The target is the DUF2059 domain-containing protein from Lysobacter psychrotolerans.

Target sequence: MRAKPEAQKCPALSTAMDELADVDFRKLLIDYLNSDALHATIKQGLRKHLTHADLEAFLAFAESPAGRRYQEHSMAATREAEAAIEASTEQMASSPEFTEFFGSMVTRLVPLAMKCPK

Starting minibinder sequence: MSLLIFHYIQILKAVGKRVIKSGLSLKGQKTVLLGQYYMTEKFAEEAKASESDLDFLEEAYEMIEEEIEEAFDARN

In silico complex, binder last:
Amino acid sequence: MRAKPEAQKCPALSTAMDELADVDFRKLLIDYLNSDALHATIKQGLRKHLTHADLEAFLAFAESPAGRRYQEHSMAATREAEAAIEASTEQMASSPEFTEFFGSMVTRLVPLAMKCPK
Amino acid sequence: MSLLIFHYIQILKAVGKRVIKSGLSLKGQKTVLLGQYYMTEKFAEEAKASESDLDFLEEAYEMIEEEIEEAFDARN
Repeated sequence: MRAKPEAQKCPALSTAMDELADVDFRKLLIDYLNSDALHATIKQGLRKHLTHADLEAFLAFAESPAGRRYQEHSMAATREAEAAIEASTEQMASSPEFTEFFGSMVTRLVPLAMKCPK
Repeated sequence: MSLLIFHYIQILKAVGKRVIKSGLSLKGQKTVLLGQYYMTEKFAEEAKASESDLDFLEEAYEMIEEEIEEAFDARN
């Protein structure tokens, strides 16, 4: 784990980070990833860019003009998904749930970091 | 880059924006960002993220850390 060496310099800090991850952040993330708002936004983007014709072309497939069309539609769908995720994440980051989680990071991690050996 | 890693990068950015305005010491701001990076990196490995995706996440963390330092220096 790439972050672990820096955190392991302070075992109490590393322990608190693991606790926040396994309890607080996991719950926040699961609730967010299961949200109706996120799911509706992602489904809309997929329906907009994947047509019945694209699916049929997949079987006729990759060496054809349909292969280039699939690539173009896949790139468009990815860009739309990224934009939707950016917007949804901004909404989640403004939520009371995220604000509470952020406050927990401050109150639990910062004092421990200040007491860590150099 | 996978959409999962893109989610995690957006969360790191949100934490970065919030610590910059938090009133915390520079060490406190970096600690909170490190904590968030630790958590997202831990879950990315649990999800079997590729080395390329882990590189994207680390690069985002490093860029945001620099932004925190620059914003702190501009105020102090």

All structures and binding changes here are computational predictions, not laboratory measurements.

## Variant 1: Polar replacements

Problem: The starting binder is our template, the best design so far. What happens with F6->E/V32->H, in helices 1 and 2?

Solution: Predicted affinity falls sharply, so the template stays. Binder F6 lies against target E82 and I85, while V32 nestles among target F102, M105 and V106. The variant cannot be placed reliably, but glutamate may repel target E82, and a larger, polar histidine probably suits the hydrophobic patch poorly.

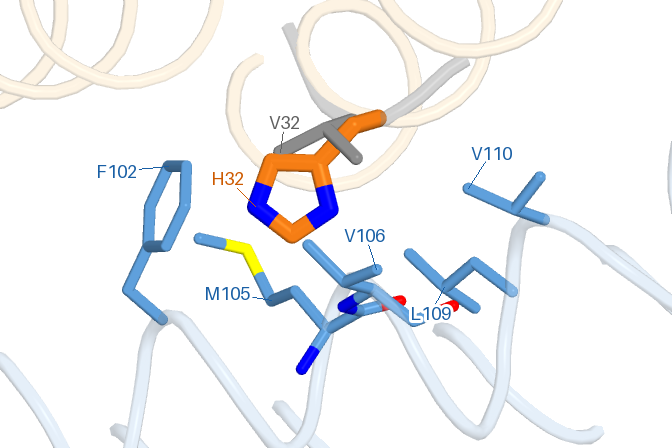
V32->H overlaid on the template's pose near target F102, M105 and V106, with the old side chain gray, the new one orange and target residues blue. Here and below, any dashes link polar atoms that lie close in one sampled model; the text goes by what most predictions agree on, which may be fewer bonds.

## Variant 2: Moving an arginine

Problem: How does the binder fare with V15->R/R18->L/L34->E/E46->S?

Solution: The predicted effect is strongly negative, with no dependable pose. In the template, V15 touches target F98, R18 hydrogen-bonds to target T99 and the A93 backbone, L34 meets target E6 and M17, and E46 pairs with target R26. Leucine's side chain cannot form those hydrogen bonds, and two hydrophobic residues become charged. Any of these changes could contribute.

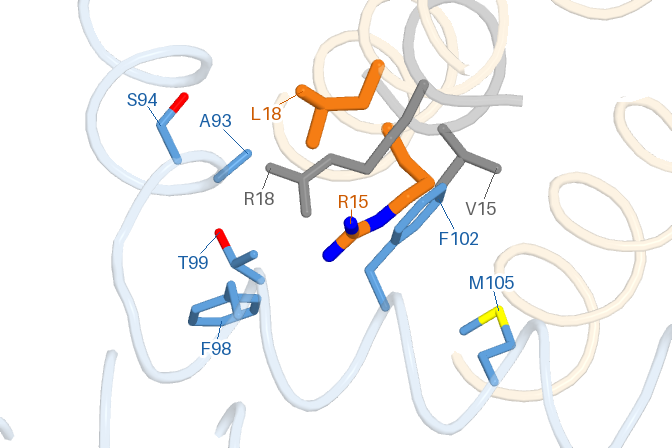
R18->L and V15->R beside target A93, F98, T99 and F102.

## Variant 3: Resizing side chains

Problem: What would you expect from I11->Y/K27->L/T31->A/E45->I, spread over the first two helices?

Solution: This set is predicted to be very harmful. Binder I11 normally sits against target F25 and M92, and T31 against target L109 and A113. Binder K27 and E45 reach target M114 and M1, respectively. The new contacts are uncertain, though tyrosine might crowd one patch while alanine leaves another underfilled.

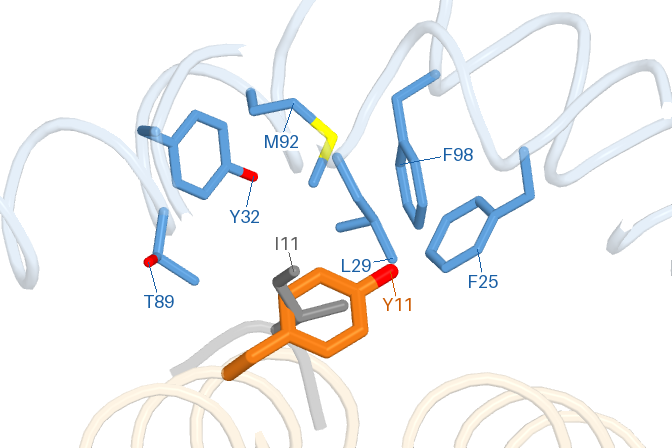
I11->Y among target F25, L29, M92 and F98.

## Variant 4: Two charges

Problem: L24->V/Y37->F/K42->A/E51->R combines two conservative mutations with two charge changes. Which way does it go?

Solution: Predicted affinity falls, and the pose becomes unclear. The template's K42 forms salt bridges with target D18 and D22, and its E51 with target R2. Neither replacement can keep that pairing, which is a plausible cause. Still, changing binder L24 beside target V106, or Y37 beside target A3, may also matter.

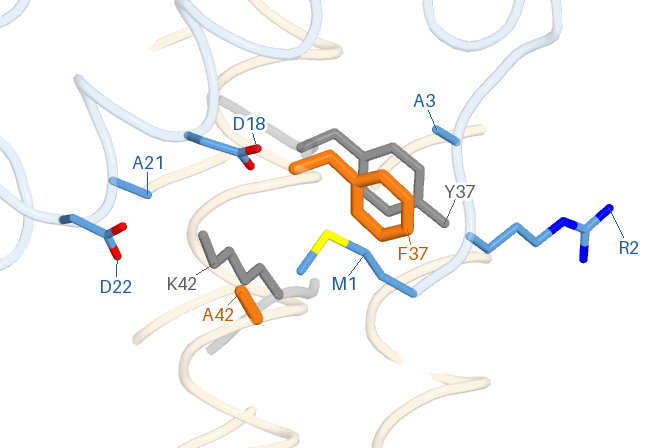
K42->A and Y37->F near target A3, D18 and D22.

## Variant 5: Along helix 2

Problem: What if every mutation lies in one helix, as in L34->N/M39->L/K42->Y/E45->M?

Solution: The combination is predicted to be harmful. Binder M39 originally fits among target L20, A21, F25, F101 and M105, where branched leucine may adapt less well than flexible methionine. Tyrosine also lacks the charge that binder K42 offers to target D18 and D22. Without a trustworthy pose, both explanations remain guesses.

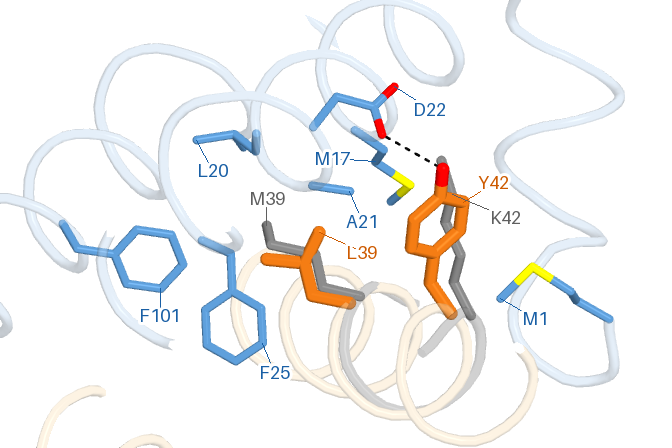
M39->L and K42->Y with target L20, D22, F25 and F101.

## Variant 6: A larger ring

Problem: Does Y38->W/K48->N make a difference?

Solution: Predicted affinity hardly moves, and the template is retained. In helix 2, binder W38 keeps tyrosine's contacts with target M1, A3, A7 and M17 and its hydrogen bond to D18, while the bond to target S14 becomes simple packing. Another aromatic hydrogen-bond donor apparently serves here. Binder loop position 48 has no lasting target contact in either form.

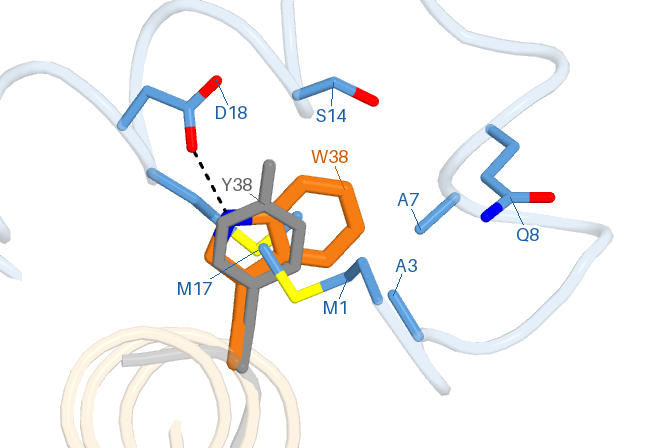
Y38->W beside target A3, S14, M17 and D18.

## Variant 7: Two phenylalanines

Problem: Where does F6->Y/Q10->M/E41->R/F43->S leave the design?

Solution: Its predicted effect is negative, and no convincing complex emerges. The template's F43 covers target A21, F25, R26 and L29, a surface that little serine probably cannot fill. Binder E41 hydrogen-bonds to the backbone of target R2, so arginine there could bring like charges together. The helix 1 mutations, near target I85 and T89, cannot be judged separately.

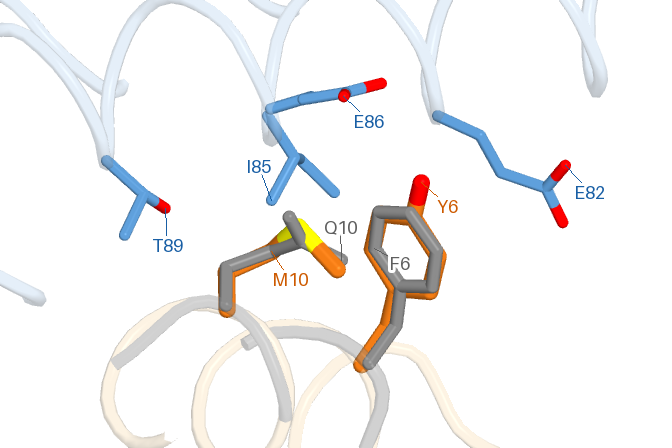
F6->Y and Q10->M facing target E82, I85, E86 and T89.

## Variant 8: Lysine in, lysine out

Problem: What follows from F6->K/K27->E?

Solution: The pair is predicted to be harmless, though it is not adopted. Binder K6 trades phenylalanine's packing for a salt bridge with target E82. Binder E27 loses the hydrogen bond to the target's A113 backbone and only grazes M114. Elsewhere, binder H7 and Q10 gain hydrogen bonds while Y38 loses its bond to target S14, so gains and losses may cancel.

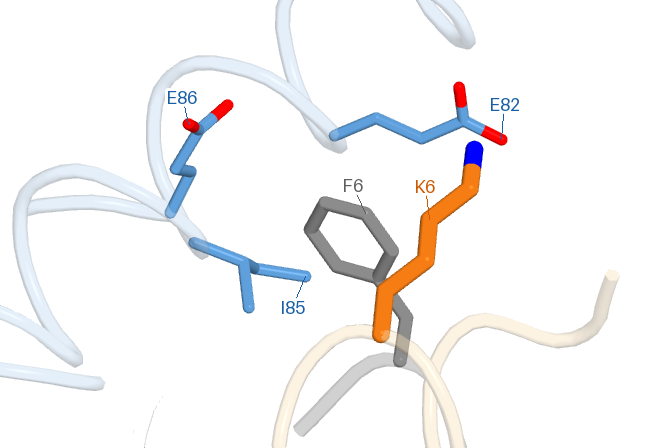
F6->K alongside target E82, I85 and E86.

## Variant 9: Redistributing polarity

Problem: Q10->L/A14->E/M39->N/E46->M makes two positions more polar and two less so. What is the net result?

Solution: Predicted affinity falls steeply, leaving the binding geometry unresolved. Asparagine at binder position 39 would put an amide among hydrophobic target residues such as F25 and F101, probably without hydrogen-bond partners. Binder A14, which just brushes target A93, also gains a charge, and M46 cannot keep the salt bridge to target R26.

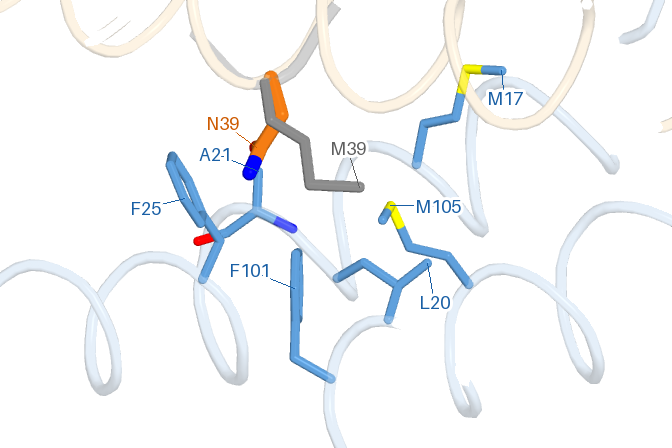
M39->N superimposed on the template's pose among target L20, F25, F101 and M105.

## Variant 10: Amide to acid

Problem: How much does Q10->E/S25->T matter?

Solution: The predicted effect is about neutral, and the template stands. Binder E10 rests against target E86 and T89 as glutamine does, and the like charge near E86 seems tolerated. In the binder's loop, T25 is as marginal a neighbour of target M114 as serine is.

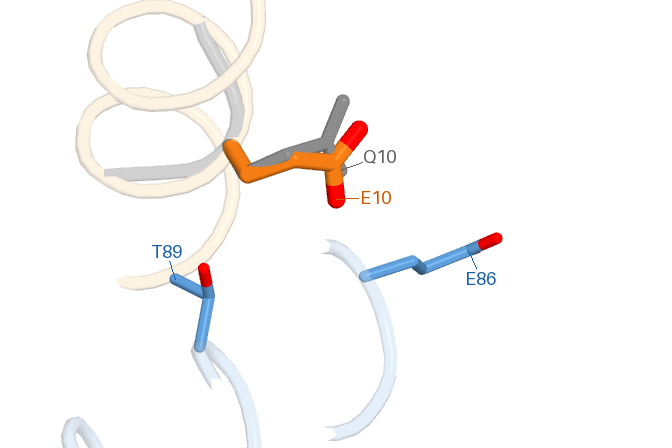
Q10->E next to target E86 and T89.

## Variant 11: Aliphatic side chains

Problem: Every new residue in L3->V/Q10->I/K27->L/V32->L is hydrophobic. How does the design respond?

Solution: The mutations are predicted to be highly harmful, and the binder has no clear placement. Shortening binder L3 may weaken packing with target A81 and I85, while enlarging V32 may crowd target F102, M105 and V106. Crowding would also fit the histidine in variant 1, although neither variant isolates position 32.

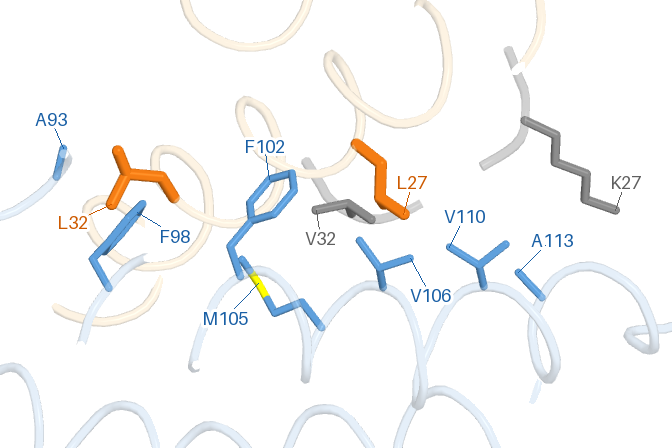
V32->L and K27->L laid onto the template's pose near target F102, M105, V106 and A113.

## Variant 12: Across three helices

Problem: What is your call on L3->Y/V32->A/K42->E/E58->D?

Solution: Predicted affinity falls. With the new pose in doubt, we reason from the template. Binder E42 would face acidic target D18 and D22, turning attraction into repulsion. Alanine may underfill the space of binder V32, and the shorter D58 might reach target R2 less easily.

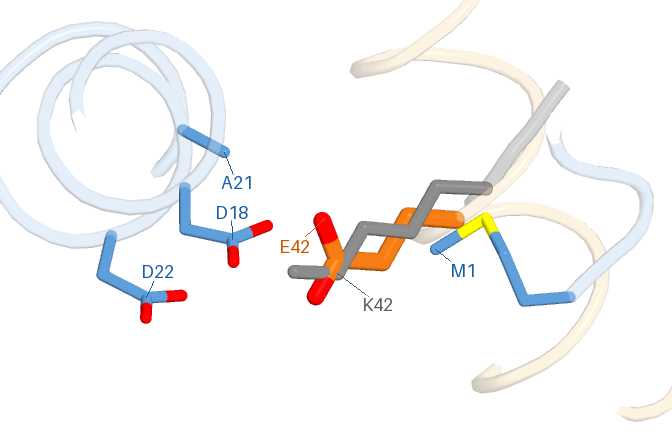
K42->E opposite target D18 and D22.

## Variant 13: Exchanging ring and charge

Problem: What does K27->F/Y61->K, in helices 2 and 3, do?

Solution: It has a large negative predicted effect and yields no reliable pose. Binder K27 originally contacts target A113 and M114, while Y61 only skims target E6. These contacts do not readily explain the drop, since variant 8 tolerates losing that lysine.

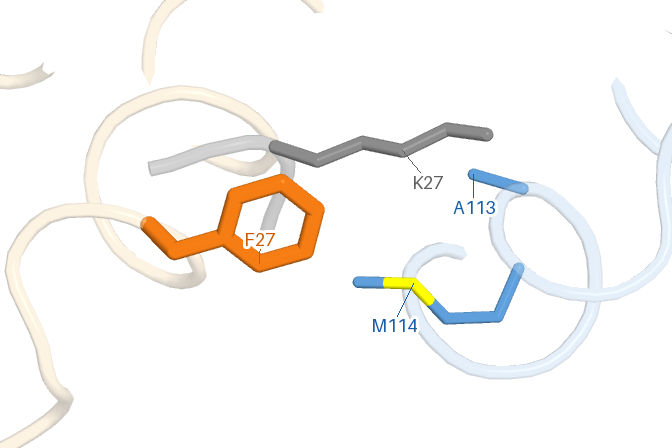
F27 from K27->F, overlaid on the template's pose by target A113 and M114.

## Variant 14: Rearranging aromatics

Problem: How does R18->L/Y38->L/E41->Y/F43->K compare with the template?

Solution: Predicted affinity falls a long way, so the starting design remains our template. Leucines cannot reproduce the hydrogen bonds from binder R18 to target T99 or from Y38 to target S14 and D18. Binder K43 would also bring positive charge near target R26. The pose is too uncertain to say which matters most.

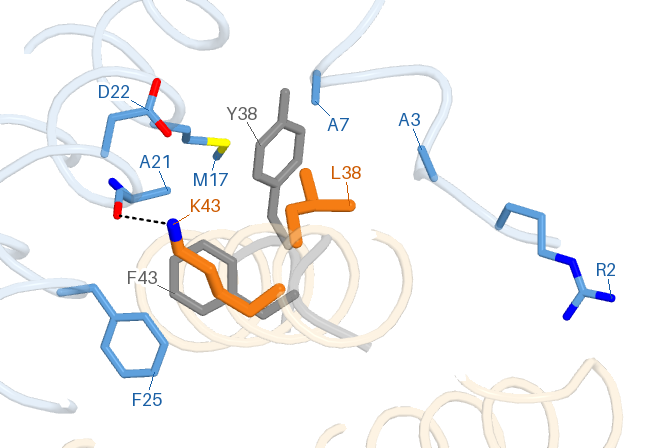
Y38->L and F43->K near target A7, M17, A21 and F25.

## Variant 15: Two leucines

Problem: What comes of H7->L/A14->L, two turns apart on helix 1?

Solution: The pair is predicted to be helpful and becomes the new template. Binder L7 gives up histidine's hydrogen bond to target Y32 but still lies against Y32 and I85. Binder L14 settles against target T89 and A93, where alanine scarcely reaches A93. This added packing may outweigh the lost bond and binder R18's lost packing with target T99, but neither mutation is tested alone.

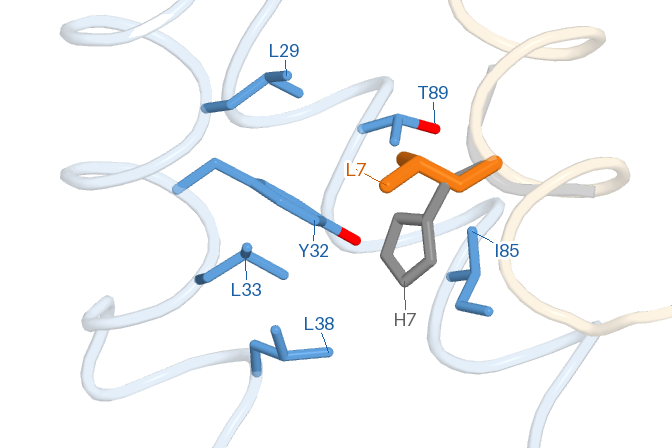
H7->L beside target Y32, I85 and T89.

## Variant 16: Removing a hydroxyl

Problem: With both leucines in place, what does Y8->F/K48->N change?

Solution: Predicted affinity is essentially unchanged, and the variant is set aside. Binder F8 keeps its contact with target L29 and adds F25, while N48 still has no steady partner. Binder E41 also gains a hydrogen bond to the target's A3 backbone. Extra contacts evidently need not raise predicted affinity.

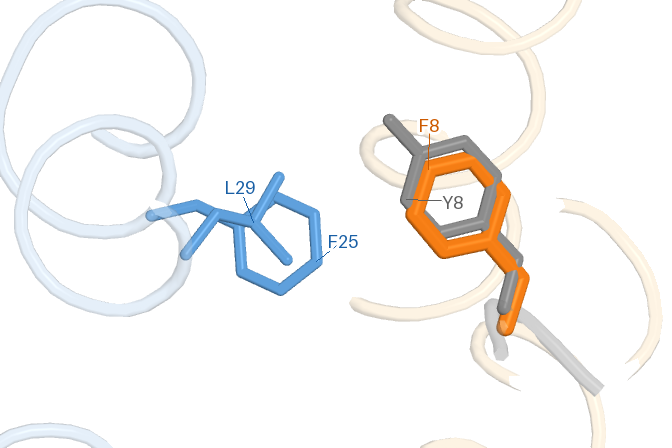
Y8->F against target F25 and L29.

## Variant 17: Shifting charges

Problem: What do you expect from F6->K/E46->R/K48->N/E66->K?

Solution: Predicted affinity rises greatly, and all four mutations are kept. Binder K6 gives up packing with target I85 and E86 but forms a salt bridge with E82. Binder E46 pairs with target R26 yet sits close to acidic D22, whereas R46 bridges to D22 instead. Binder positions 48 and 66 make no steady target contact, and I11 loses its contact with target M92. Because F6->K and K48->N appear in earlier neutral variants, relieving the repulsion at position 46 is an appealing explanation, but no variant isolates it.

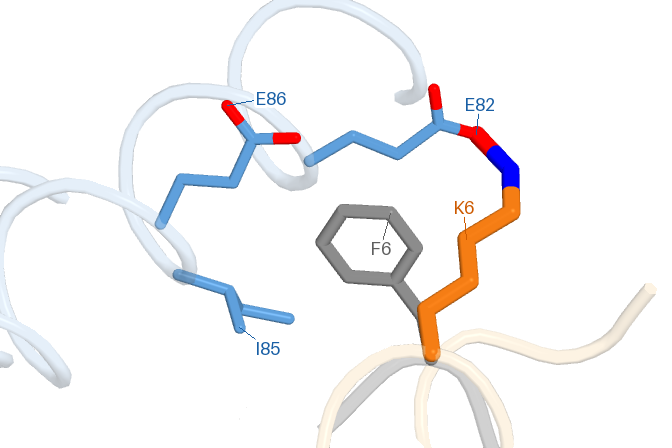
F6->K near target E82, I85 and E86.

## What the target wants

Variant 17 is the best design overall, with predicted binding far above the start. It carries F6->K/H7->L/A14->L/E46->R/K48->N/E66->K.

Final sequence: MSLLIKLYIQILKLVGKRVIKSGLSLKGQKTVLLGQYYMTEKFAERANASESDLDFLEEAYEMIEKEIEEAFDARN

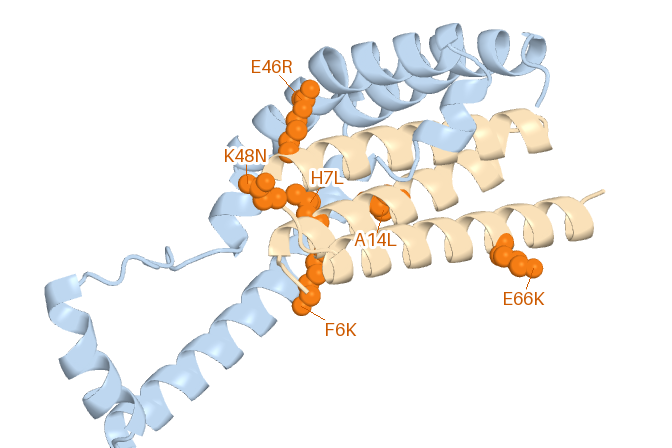
The final complex, with the target pale blue, the binder pale orange and side chains that differ from the start as orange spheres.

The predictions favor well-fitted hydrophobic side chains on binder helix 2: V32 against target F102, M105 and V106, with M39 and F43 around target F25. Binder position 38 accepts either tyrosine or tryptophan, both bonding to target D18. On helix 1, the favored design has leucines at 7 and 14, keeps I11, and retains R18 for hydrogen bonds to target A93 and T99.

They also favor complementary charges: binder K6 for target E82, K42 and R46 for the target's D18 and D22 patch, and E51, D55 and E58 around target R2.

Combinations that put polar residues into the hydrophobic patches, resize binder V32 or remove the positive charge of K42 are disfavored. Since every variant changes several residues, these preferences for individual positions remain inferences.